Side-chain replacements in a nanobody designed against a Streptomyces tetratricopeptide repeat protein

The target was a tetratricopeptide repeat protein from Streptomyces, and the sequence used may represent a single domain of it. The site addressed by the binder, a 121-residue nanobody (VHH), lay almost entirely on helices.

Target sequence: METLRGAHDQLLARKDLRMAARVRVAIGAAHDHLGETDEAVRALREGAAALRDEEATHYEAQALVALADIQERAQGDPQEVRAHLERALEIYEAGGSPRAGELRERLTGGDDVTG

Starting nanobody sequence: QVQLVESGGGLVQAGGSLRLSCAASGFTISRFFVHWYRQAPGKEREWVAAISSSGNIKHYADSVKGRFTISRDNAKNTVYLQMNSLKPEDTAVYYCNVVDYLRPGGAKNYWGQGTQVTVSA

Computed backbone of the complex, before any changes:
Amino acid sequence: METLRGAHDQLLARKDLRMAARVRVAIGAAHDHLGETDEAVRALREGAAALRDEEATHYEAQALVALADIQERAQGDPQEVRAHLERALEIYEAGGSPRAGELRERLTGGDDVTG
Amino acid sequence: QVQLVESGGGLVQAGGSLRLSCAASGFTISRFFVHWYRQAPGKEREWVAAISSSGNIKHYADSVKGRFTISRDNAKNTVYLQMNSLKPEDTAVYYCNVVDYLRPGGAKNYWGQGTQVTVSA
Repeated sequence: METLRGAHDQLLARKDLRMAARVRVAIGAAHDHLGETDEAVRALREGAAALRDEEATHYEAQALVALADIQERAQGDPQEVRAHLERALEIYEAGGSPRAGELRERLTGGDDVTG
Repeated sequence: QVQLVESGGGLVQAGGSLRLSCAASGFTISRFFVHWYRQAPGKEREWVAAISSSGNIKHYADSVKGRFTISRDNAKNTVYLQMNSLKPEDTAVYYCNVVDYLRPGGAKNYWGQGTQVTVSA
């Protein structure tokens, strides 16, 4: 954990904001591995928001799916879980990713893309 | 102050139509999915429909597919639910919902006060 925090601080100081955001997601994954659910959720939310600000949408989608997985296990707010998965679906569909089909099945309401 | 205000509910006979609106103030909804939920008396709240930020992706619960259409006008900061071929089982209070997961300090889940839809047999 301390090594990841050190890397994050150095990347912020160098203004490498995309990599700093990716390290923030890794910090969240480390918290989840340690069973520190609230800290994991906080770090993943912050990382996903930073990735969106940097237009790093591929990494944003991955972070949002990871966040949704943790929140479902922890019985978090189902509206927030849905919001994360819907944003990830939007990203994967725009990029033509095969992962879009899995997210459509995971979301209630079946296959309904209207665009 | 963030506010979501639903309108357009009312009493209608089965087979009729209603158009609901959700107007946002103090918050720009254009970056987020907006959802419609409904809650019938004595039942849990159920998800009805969602629309993406651009309006290009729309999702519907199976119970309303083909009858309801969600749309948005981002210039008016408003989302709509066109409800056609209404059935008595559509009777509920209808809510719009937005989750601002980009908010510093943590996600904020916004709900409107709701608008009553009553469908008579």

All structures and effects on binding reported here came from computation rather than experiment. Residues were numbered sequentially along each chain, not by an antibody scheme. Each candidate was made from, and compared with, the best design so far, termed the reference.

In the starting model, the nanobody's CDR1 and CDR2 met target E86 and E90, CDR3 lay across target A49, R52, D77, Q79, E80, A83, H84 and R87, and framework residues rested against target Q79 and R82.

Swapped into the reference, the CDR1 replacement H35→E was predicted to impair binding. The histidine had formed a hydrogen bond with target E86. The candidate could not be placed reliably on the target, but a glutamate there would plausibly exchange that bond for repulsion between two carboxylates.

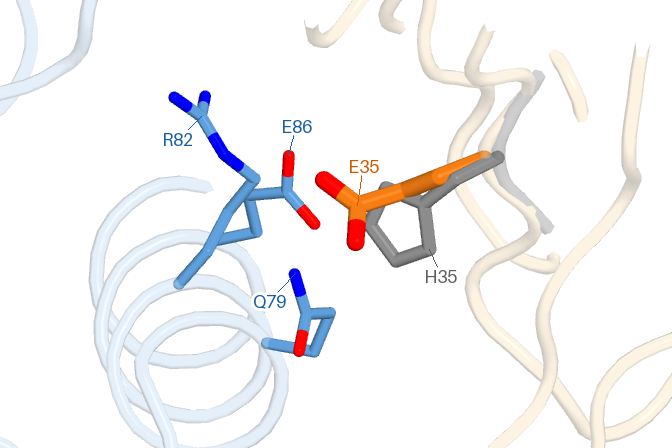
H35→E is laid onto the reference pose, with the old side chain in gray, the new one in orange and target Q79, R82 and E86 in blue. These views use one predicted model apiece and draw its polar contacts as dashes; a bond that most other predictions lack is treated as absent in the text.

For Y101→L, in CDR3, the computed effect on binding was unfavorable. The tyrosine had hydrogen-bonded to target R52 and lain against target A83, H84 and R87. No dependable pose emerged for leucine, which has neither a flat ring nor a polar group, and either loss may have mattered.

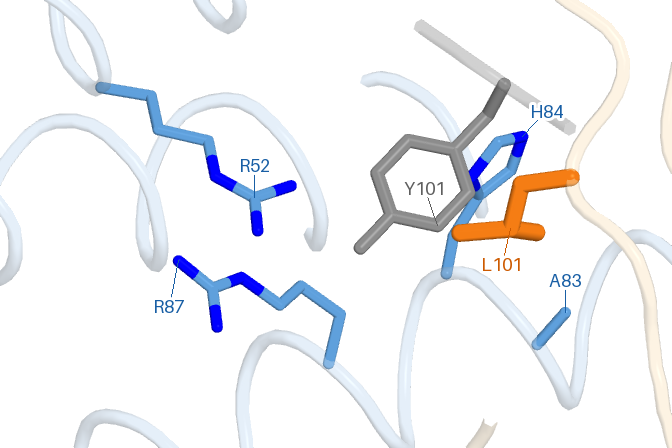
Y101→L is shown with target R52, A83, H84 and R87.

Relative to the reference, R31→E in CDR1 was expected to be detrimental to binding. The arginine had made a backbone hydrogen bond to target R52 while bringing a like charge close to it. Reversing that charge might seem helpful, so the starting contacts did not explain the result, and the candidate's own pose was uncertain.

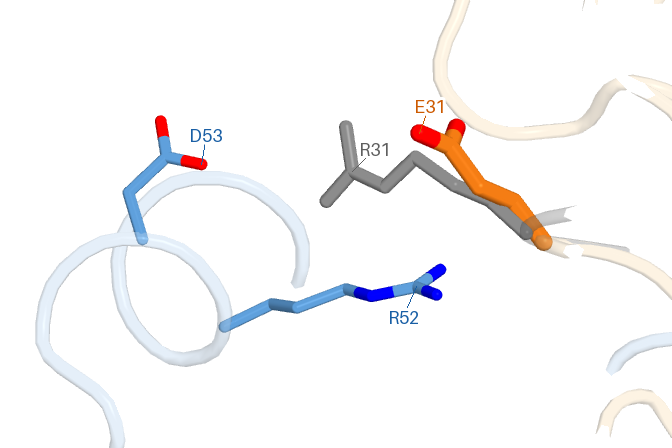
R31→E is shown with target R52 and D53.

Per the model, N97→S at the base of CDR3 probably left affinity about the same. The asparagine had only grazed target Q79, and the serine made no persistent contact, consistent with a peripheral position. Nanobody V99 also lost its contact with target E80. The replacement was not retained.

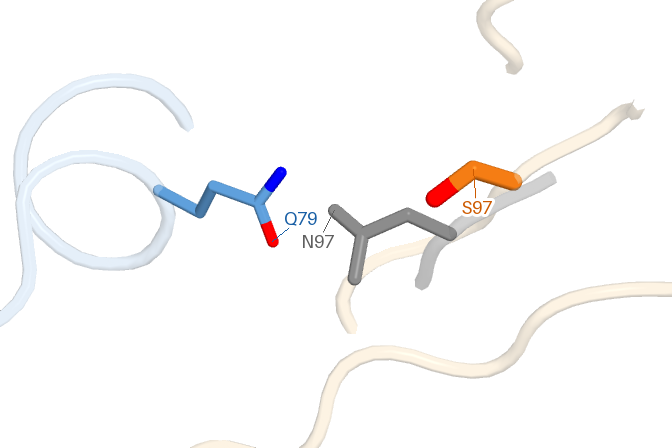
N97→S is shown with target Q79.

Introduced together, F33→Y + K58→Y were predicted to weaken binding. In CDR1, F33 had rested against target E86 and E90, whereas K58 in CDR2 had only brushed target V113 and T114. An added hydroxyl at position 33 may have been hard to accommodate, but without a reliable pose or separate variants the cause could not be assigned.

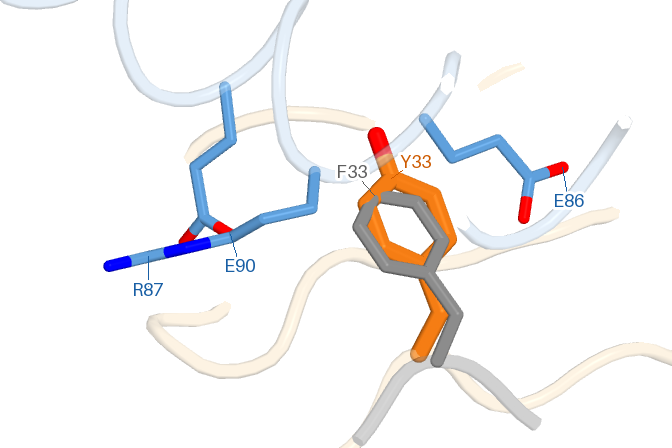
F33→Y is shown with target E86, R87 and E90.

The candidate F33→Y + N56→G had an unfavorable modelled effect on binding. It again altered the ring facing target E86 and E90, this time alongside a CDR2 residue with no stable target contact, and its placement was unresolved. The shared tyrosine was a possible cause, although glycine could also have loosened CDR2.

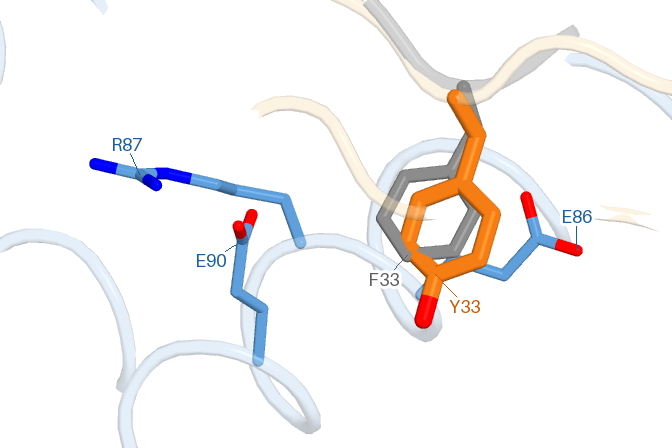
F33→Y, from the pair with N56→G, is shown with target E86, R87 and E90.

Compared with the reference, F33→V was predicted to be detrimental to binding. No trustworthy complex was obtained, but a short, branched valine would probably cover less of target E86 and E90 than the phenyl ring had. Although glutamates are charged at their tips, their methylene groups offer a surface for such packing.

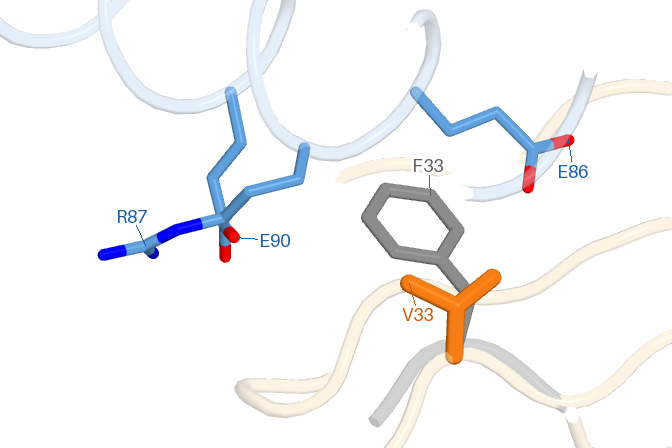
F33→V is laid onto the reference pose beside target E86, R87 and E90.

According to the model, N56→G + K108→Y probably lowered affinity. Neither N56 in CDR2 nor K108 in CDR3 had held a steady contact with the target, and the candidate's pose was uncertain, so contacts offered no explanation. The starting design remained the reference.

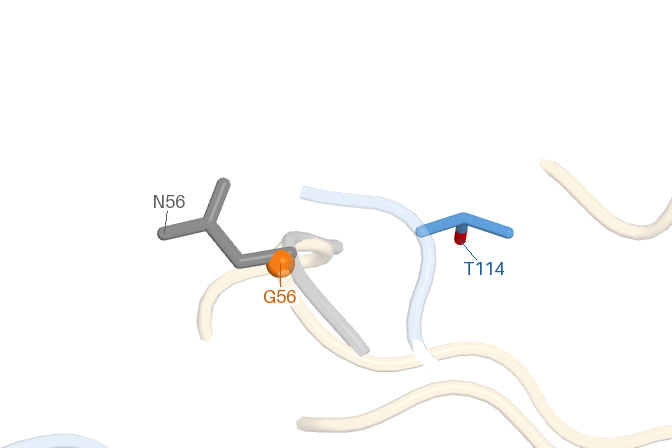
N56→G is laid onto the reference pose near target T114.

Swapped into CDR2, I57→L + H59→M were predicted to boost binding greatly. I57 had lain against target E90, whereas the leucine met target L89. H59 had only skimmed target L89 and L107, whereas the methionine packed against both and against target E86. Its flexible, nonpolar side chain probably suited this leucine patch, although this candidate alone could not separate the two replacements.

The pose also shifted. Nanobody Y37 gained a hydrogen bond to target Q79, and nanobody N109 came to rest against the same residue. Nanobody R31 lost both its backbone bond and its like-charge approach to target R52, and nanobody L102 left target A49. This candidate became the reference.

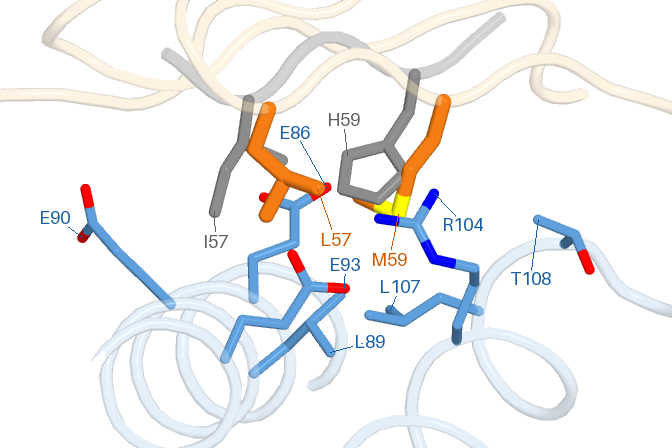
I57→L + H59→M are shown with target E86, L89, E90, E93, R104, L107 and T108.

For Y101→H, the computed effect on binding was favorable. In the reference, this CDR3 tyrosine had hydrogen-bonded to target R52 and contacted target A83 and H84. Histidine kept those interactions, added a hydrogen bond to target H84 and also lay against target L64 and R87. Given the earlier result with leucine, a compact polar ring appeared to suit this partly polar surface.

Nearby, nanobody L102 gained contact with target R45, A48 and A49. Nanobody H35 lost its packing against target R82, and nanobody Y37 and N109 lost hydrogen bonds to target Q79. The replacement was carried forward.

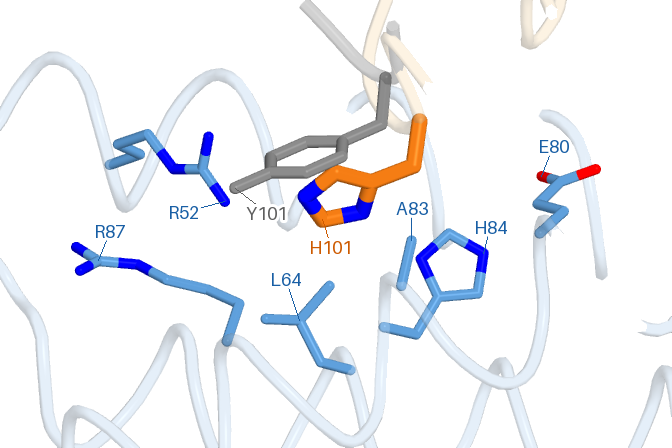
Y101→H is shown with target R52, L64, E80, A83, H84 and R87.

Relative to the new reference, F33→N + H35→W was expected to be severely detrimental to binding. These CDR1 replacements removed both the ring covering target E86 and E90 and the histidine bonded to target E86. The candidate could not be positioned with confidence. Asparagine may have been too small and polar, or tryptophan too bulky, but their effects were not separated.

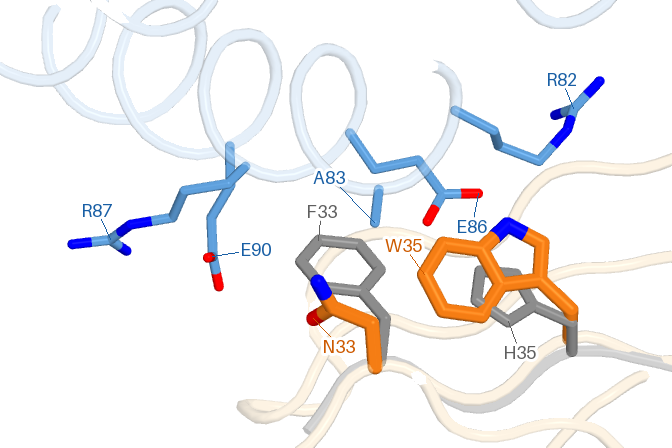
F33→N + H35→W are laid onto the reference pose beside target R82, A83, E86, R87 and E90.

Per the model, K58→D + V99→Y probably reduced affinity. In CDR2, K58 had made a backbone hydrogen bond to target R104, which the aspartate scarcely reached. In CDR3, the tyrosine kept the valine's contacts with target Q79 and A83, extended to target D77 and E80, and hydrogen-bonded to target D77. However, nanobody N109 switched its hydrogen bond from target D77 to Q79, and nanobody A107 lost target E80. The larger side chain may therefore have displaced its neighbors, though neither replacement was tested alone, and neither was kept.

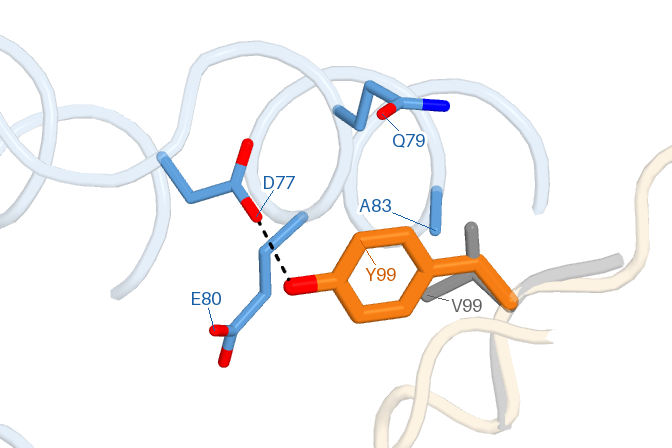
V99→Y is shown with target D77, Q79, E80 and A83.

Placed in the reference, the CDR3 replacement A107→P was predicted to strengthen binding. Alanine had touched target E80, and proline preserved that contact while also reaching target R45. Its ring probably supplied extra packing surface and may have restrained the loop in a suitable shape. This candidate became the reference.

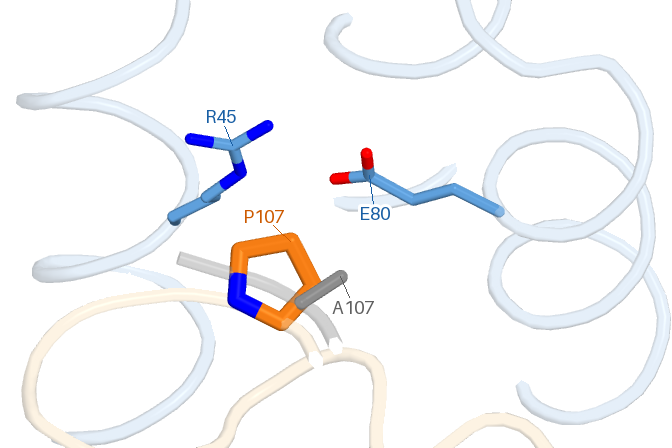
A107→P is shown with target R45 and E80.

The modelled effect of F33→Y + H101→Y on binding was strongly unfavorable. Nanobody F33 had covered target E86 and E90, while nanobody H101 had sat among target L64, A83, H84 and R87, hydrogen-bonded to H84. No reliable pose was found. The result agreed with the earlier preference for histidine at position 101 and with the other candidates bearing Y33, but the loss could not be apportioned.

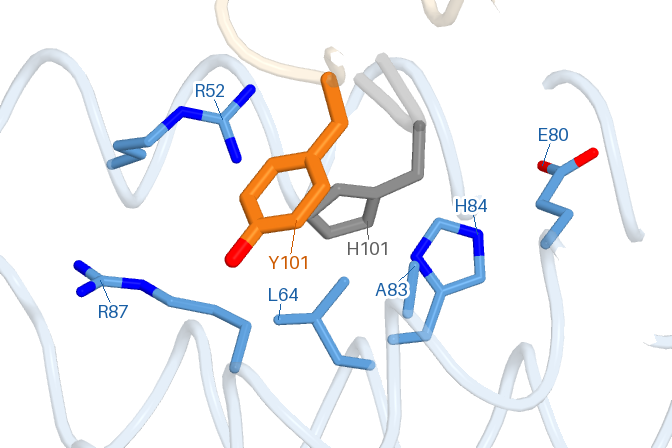
H101→Y is shown with target R52, L64, E80, A83, H84 and R87.

Against the reference, the CDR2 reversion L57→I was expected to be roughly neutral for binding. Both isomers lay against target L89 and E90, and isoleucine also reached target E93. Either branched aliphatic side chain appeared adequate, suggesting that position 57 had contributed little to the earlier paired gain. Leucine was kept.

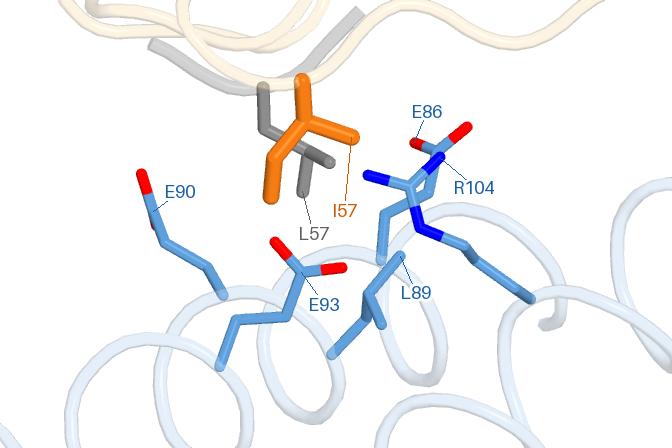
L57→I is shown with target E86, L89, E90, E93 and R104.

In the model, the CDR2 reversion M59→H probably lowered affinity sharply. Methionine had packed against target E86, L89, L107 and T108, whereas histidine made only glancing contact with target L89, R104, T108 and T114. Nanobody W47 and L102 also lost target T108 and R45, respectively. A new hydrogen bond from nanobody S53 to target E90 and contact between nanobody L57 and target E93 evidently did not compensate. This single reversion pointed to methionine as the main source of the paired gain, and the reference was unchanged.

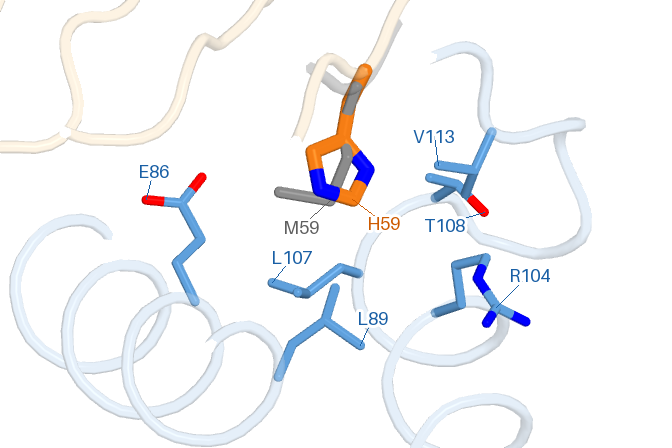
M59→H is shown with target E86, L89, R104, L107, T108 and V113.

The best design overall carried I57→L + H59→M + Y101→H + A107→P. It was predicted to bind far better than the starting nanobody, and its interface was modelled with confidence.

Final nanobody sequence: QVQLVESGGGLVQAGGSLRLSCAASGFTISRFFVHWYRQAPGKEREWVAAISSSGNLKMYADSVKGRFTISRDNAKNTVYLQMNSLKPEDTAVYYCNVVDHLRPGGPKNYWGQGTQVTVSA

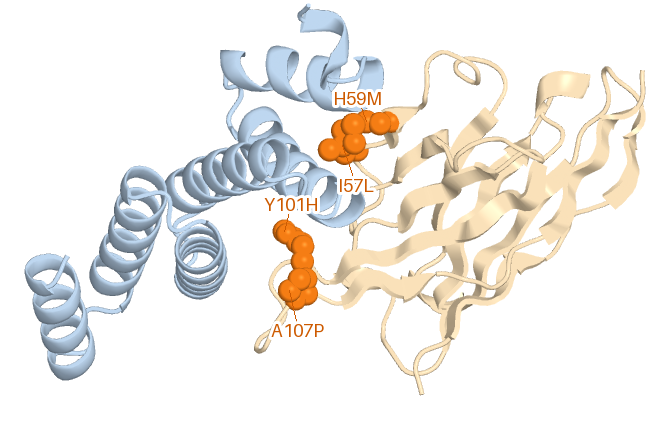
The whole final complex is shown with the target in pale blue, the nanobody in pale orange and the side chains that differ from the start as orange spheres.

Taken together, the predictions favored a flexible, nonpolar methionine at nanobody position 59 against target L89 and L107, with either leucine or isoleucine at position 57. In CDR3 they favored a compact polar ring, histidine, at position 101 to bond with target H84, and proline at position 107 against target R45 and E80. In CDR1 they favored keeping phenylalanine at position 33 over target E86 and E90, and histidine at position 35 as a hydrogen-bond partner for target E86. The modelled interface was completed by nanobody L102 against target R45, A48, A49 and L64, nanobody Y37, V99, N109 and W111 around target Q79, and nanobody W47 against target R82 and T108.

The predictions disfavored glutamate at nanobody positions 31 and 35, valine at 33, histidine at 59, and leucine or a return to tyrosine at 101. Tyrosine or asparagine at 33, tryptophan at 35, glycine at 56, aspartate or tyrosine at 58, and tyrosine at 99 or 108 appeared only in unfavorable pairs, so the case for avoiding each was less direct.